Engineer: The target is YhbY, an RNA-binding protein involved in ribosome assembly, from Peptoniphilaceae. The site spans helices and neighbouring loops, and the binder is a nanobody.

Target sequence: MITGKQRAQLKRLSHGMKPLMQIGKNGITPGVIEQIDKLLEDHELVKIALLQNTAVELNEAAQILTEALDAEFVQGIGSKLTLYRPAKEDPVIVLE

Starting nanobody: QLQLVESGGGLVQAGGSLRLSCTASGRVKMMGWFRQGPGKEREFVALIFWNNGNTYYADSVKGRFTISRDNAKNTLYLQMNSLKSEDTAVYYCAAQADRGSDDESYGYWGKGTRVTVSS

Analyst: Every structure and effect here is computed rather than measured, with outcomes based on how a prediction model scores the interface. Numbering is sequential along each chain, with no antibody scheme.

Engineer: What does L47F+Y56R, on either side of the binder's CDR2, do?

Analyst: Predicted affinity decreases. Leu47 and Tyr56 both rest against target Ile64, and Tyr56 also touches target Glu60 and hydrogen-bonds to Gln63. The variant has no reliable binding pose, and the two changes cannot be judged separately.

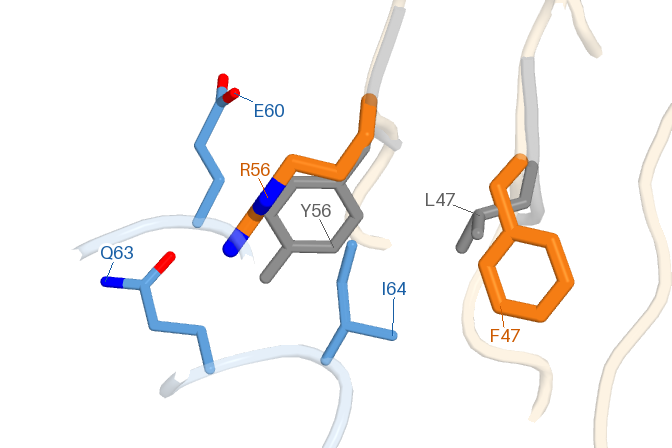
L47F+Y56R is overlaid on the earlier pose, with old side chains gray, new ones orange, and target Glu60, Gln63 and Ile64 blue. Each close-up shows one of several predicted models, with close polar atoms joined by dashes; only those that persist from model to model count as bonds in the text.

Engineer: How about M30I in CDR1?

Analyst: It is expected to hurt. Met30 lies against target Ile33. A stiffer, branched isoleucine may fit there less well, but the variant's placement is too uncertain to tell.

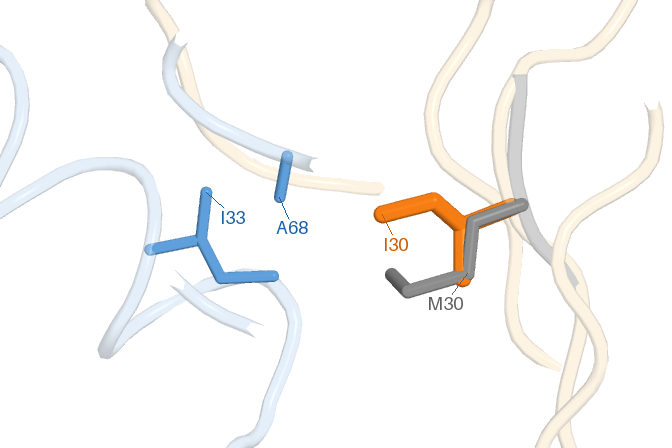
M30I is overlaid on the earlier pose near target Ile33 and Ala68.

Engineer: And F49L in CDR2?

Analyst: That is inferior by the score. The Phe49 ring covers target Ile64, Glu67 and Ala68. Leucine is hydrophobic too but perhaps too small for that patch; no dependable pose shows its contacts.

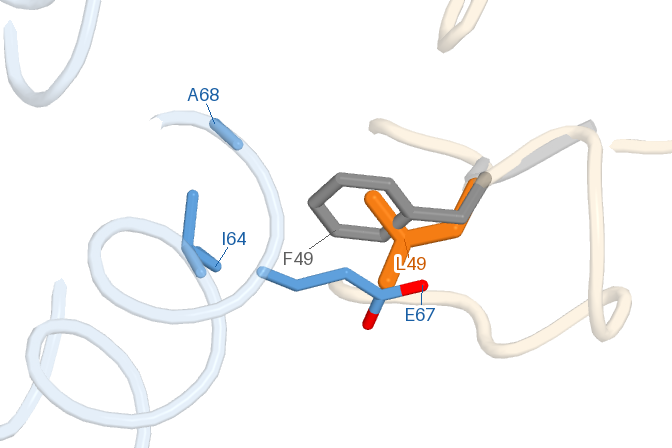
F49L is superimposed on the earlier pose beside target Ile64, Glu67 and Ala68.

Engineer: What happens with Q96Y+S105D in CDR3?

Analyst: Predicted affinity is about the same, so the start remains the current lead. Gln96 hydrogen-bonds to the backbone of target Ala68, whereas Tyr96 lies against target Thr29, Pro30 and Ile33. Ser105 only grazes target Glu34, and Asp105 puts a like charge near it. A gain and a penalty may cancel.

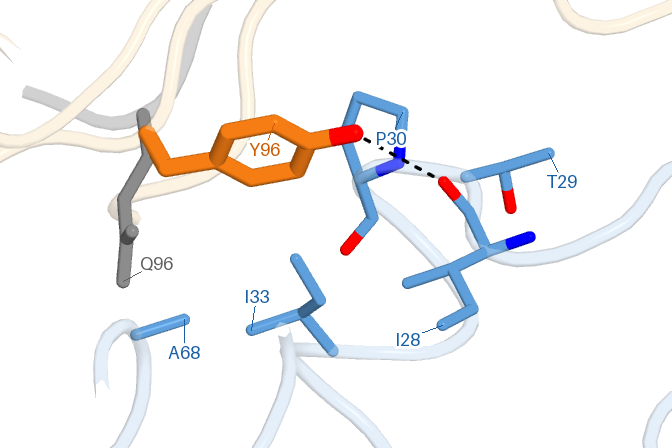
Q96Y is shown with target Ile28, Thr29, Pro30, Ile33 and Ala68.

Engineer: What about F49V+Y108W?

Analyst: The pair is expected to reduce affinity. Valine removes the ring over target Ile64, while binder Tyr108 has no consistent contact to lose. That suggests F49V is responsible, but it is not isolated and the new pose is unresolved.

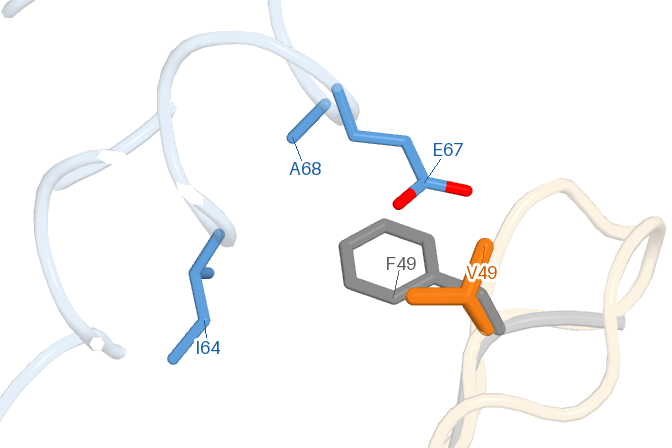
F49V is overlaid on the earlier pose by target Ile64, Glu67 and Ala68.

Engineer: How does S105T fare?

Analyst: Predicted affinity decreases. Threonine adds just a methyl group to a residue that hardly reaches target Glu34, yet the model finds no convincing pose. The contacts do not explain this.

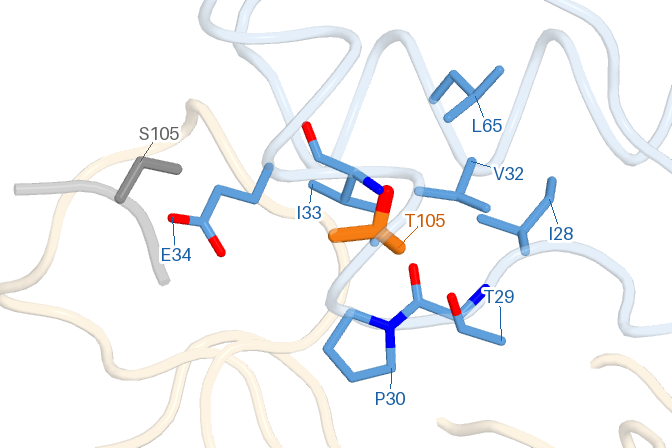
S105T is set on the earlier pose, with target residues including Pro30, Ile33 and Glu34.

Engineer: And A94D, at the base of CDR3?

Analyst: This change is expected to hurt. Ala94 sits against target Pro30. The aspartate's contacts are uncertain, but burying a charge beside that nonpolar ring is probably costly.

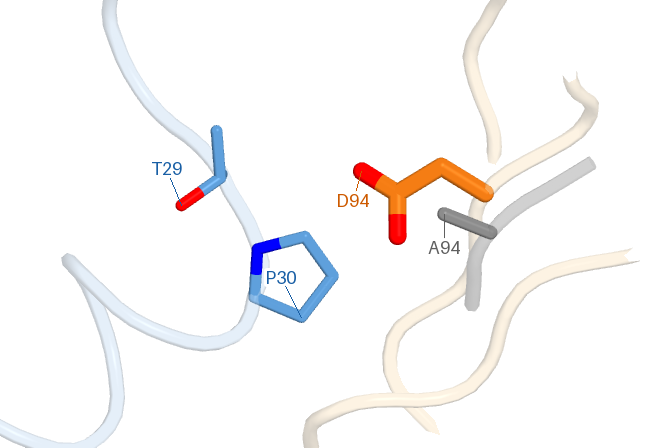
A94D appears beside target Thr29 and Pro30.

Engineer: What does Q96I do?

Analyst: Predicted affinity increases greatly, and this becomes the current lead. Glutamine's hydrogen bond and packing with target Ala68 give way to isoleucine's contacts with target Pro30 and Ile33. A nonpolar side chain probably suits this patch by shielding it from water. Tyr96 reaches it too, though its effect is entangled with S105D. Binder Asp59 also no longer sits near the like charge of target Glu57.

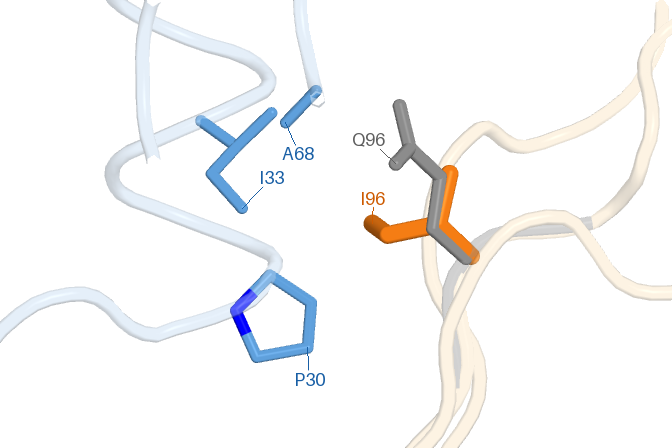
Q96I is shown with target Pro30, Ile33 and Ala68.

Engineer: With Ile96 carried forward, how does Y56T+Y106K compare?

Analyst: It is far inferior by the score. Two rings disappear: Tyr56 from target Glu60, Gln63 and Ile64, and Tyr106 in CDR3 from target Ile33 and Glu34. No reliable pose remains, and this trial alone cannot divide the blame.

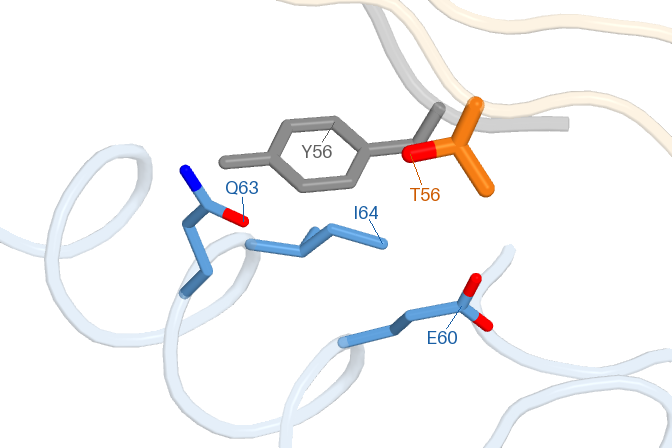
Y56T appears with target Glu60, Gln63 and Ile64.

Engineer: And F49R+Y56Q?

Analyst: Predicted affinity decreases sharply. Both aromatic residues around target Ile64 become flexible and polar, plausibly leaving it poorly covered, though the model cannot place this variant with confidence.

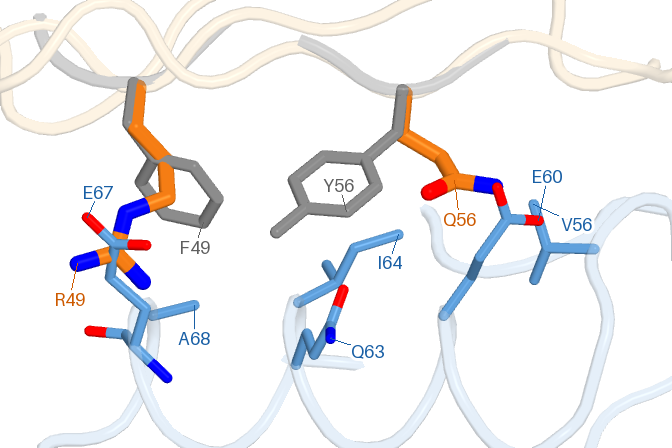
F49R+Y56Q is overlaid on the earlier pose, with target residues including Glu60, Gln63, Ile64 and Glu67.

Engineer: What about F49R+I96T?

Analyst: That is expected to reduce affinity greatly. It replaces the ring on target Ile64 and the isoleucine on target Pro30 and Ile33. Both hydrophobic patches may suffer, but the pose is uncertain and neither change is isolated.

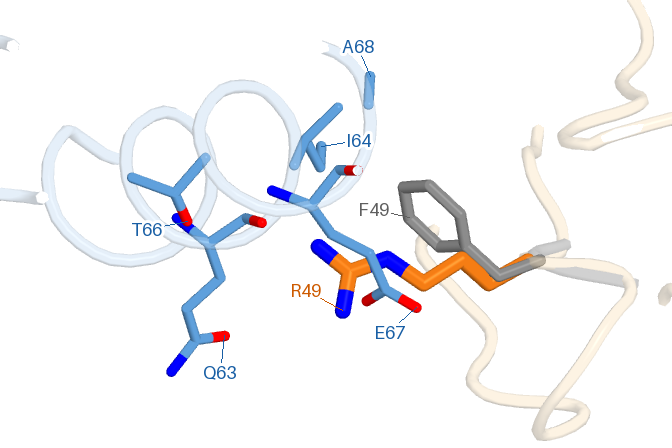
F49R is set on the earlier pose near target Gln63, Ile64, Thr66, Glu67 and Ala68.

Engineer: How does F49Y compare?

Analyst: It is expected to hurt badly. Tyrosine only adds a hydroxyl to the ring contacting target Ile64, Glu67 and Ala68. That group may lack room or a hydrogen-bond partner, although there is no trustworthy pose to check. Together with F49L, this suggests a close fit for phenylalanine.

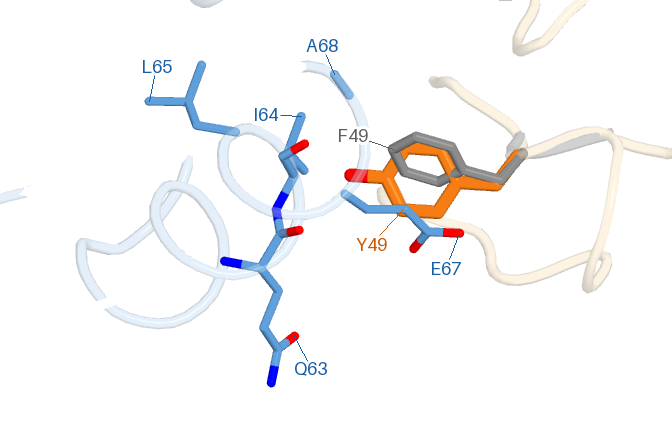
F49Y is superimposed on the earlier pose by target Gln63, Ile64, Leu65, Glu67 and Ala68.

Engineer: And Y56H?

Analyst: Predicted affinity is essentially unchanged, so the current lead keeps Tyr56. Histidine still contacts target Glu60, Gln63 and Ile64, hydrogen-bonding to Glu60 instead of Gln63. Another polar ring can apparently do the same job.

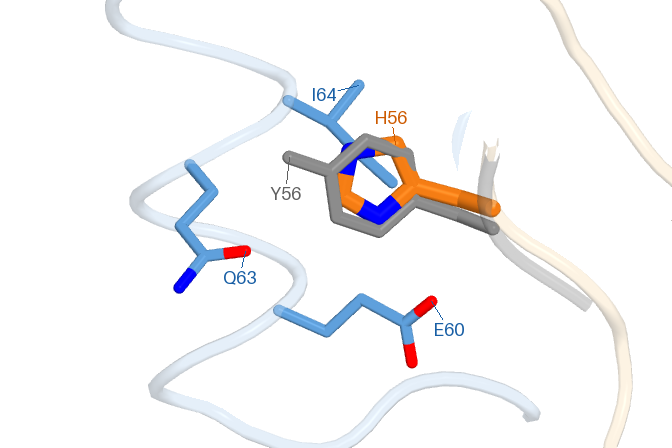
Y56H is shown against target Glu60, Gln63 and Ile64.

Engineer: What does Y106K do alone?

Analyst: It is expected to enhance affinity and joins the current lead. Tyr106 rests on target Ile33 and Glu34, while lysine only brushes Glu34. Neighbouring binder Ser105, however, now meets target Asp37 with backbone and side-chain hydrogen bonds, although binder Lys29 loses its bond to the backbone of target Glu67. The benefit may come from the loop settling differently, with a positive charge suiting the acidic surroundings. This also points to Y56T as the likely problem in the earlier pair.

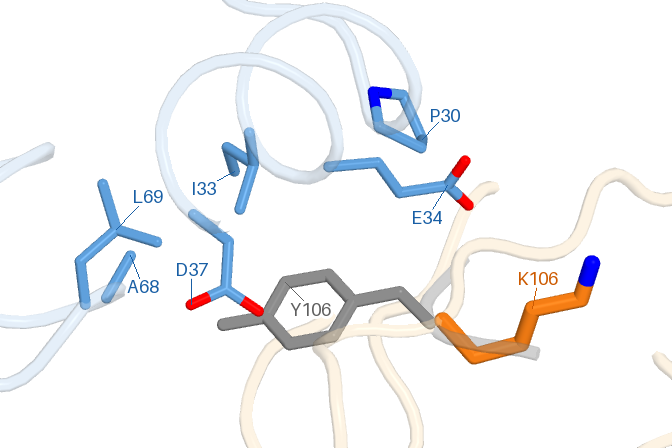
Y106K appears with target residues including Ile33, Glu34 and Asp37.

Engineer: On top of Q96I+Y106K, what about A94I+S105A?

Analyst: The pair is superior by the score, and both changes are kept. Ile94 retains alanine's contact with target Pro30 and may fill the space more fully. Ala105 gives up serine's side-chain hydrogen bond to target Asp37 but keeps the backbone bond and packing. Some contacts elsewhere disappear, including binder Phe34 with target Pro30. Neither change can be credited alone.

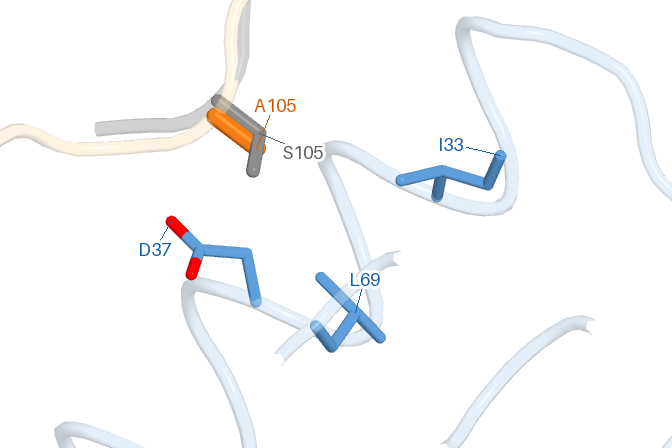
S105A is shown with target Ile33, Asp37 and Leu69.

Engineer: How does A105D fare?

Analyst: Predicted affinity decreases steeply. Alanine's backbone bond and packing with target Asp37 vanish. Asp105 lies near target Asp70, and binder Glu104 near target Asp37, so repulsion probably displaces the loop. Asp105 also appears in the neutral Q96Y+S105D trial, but there it has a partner change and no Asp37 contact to lose.

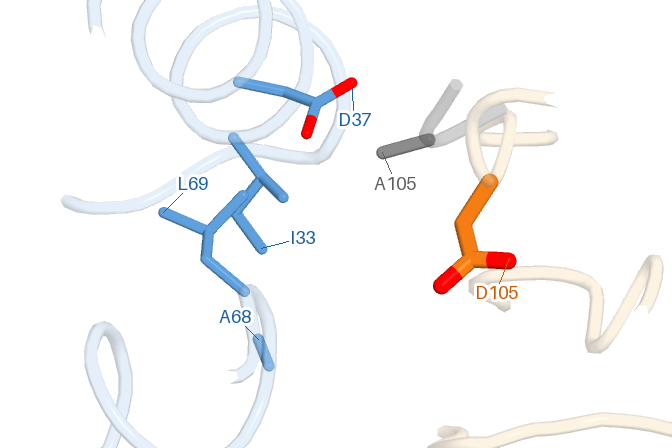
A105D appears with target Ile33, Asp37, Ala68 and Leu69.

Engineer: And E104S, next door in CDR3?

Analyst: It is roughly level by the score and is not kept. Glu104 only skims target Asp37, Lys38 and Lys88, and serine stays just as marginal near Asp37 and Lys88. This side chain seems to contribute little.

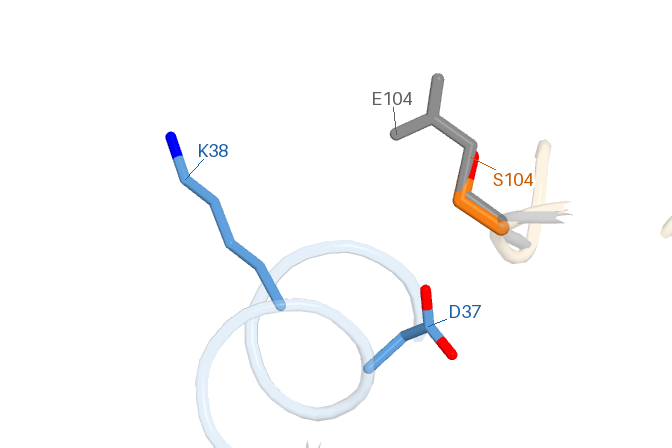
E104S is shown near target Asp37 and Lys38.

Engineer: Which design ranks highest overall?

Analyst: The one carrying A94I+Q96I+S105A+Y106K. It is far superior to the start by the score, and its interface is predicted with confidence.

Its sequence: QLQLVESGGGLVQAGGSLRLSCTASGRVKMMGWFRQGPGKEREFVALIFWNNGNTYYADSVKGRFTISRDNAKNTLYLQMNSLKSEDTAVYYCIAIADRGSDDEAKGYWGKGTRVTVSS

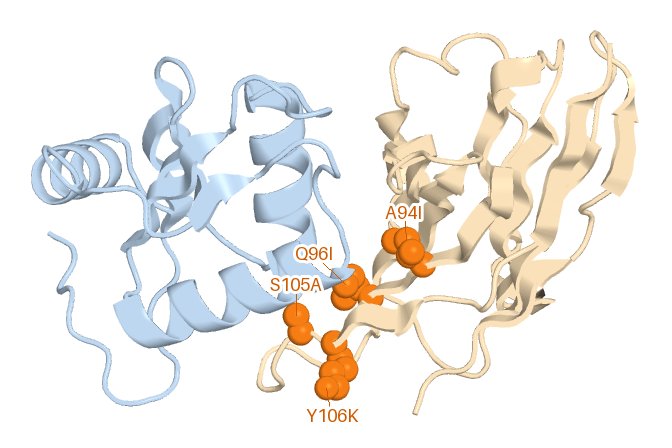
The final complex shows the target in pale blue and the binder in pale orange, with side chains that differ from the start as orange spheres.

Engineer: What does this target want from a binder?

Analyst: The predictions favor covering two hydrophobic patches. Target Pro30 and Ile33 take nonpolar side chains from binder Met30, Ile94, Ile96 and Trp109, with the clearest evidence for Ile96. The patch around target Ile64 takes binder Leu47, phenylalanine at 49, and a hydrogen-bonding ring, tyrosine or histidine, at 56.

They also favor lysine over tyrosine at binder position 106, and a small, uncharged residue at 105 whose backbone can reach target Asp37. Modelled salt bridges join binder Lys29, Glu41 and Lys62 to target Asp70, Lys25 and Glu60, respectively, though no trial changes those residues. The predictions argue against replacing binder Phe49, removing the ring at 56, placing aspartate at 94 or 105, and using isoleucine at 30 or threonine at 105.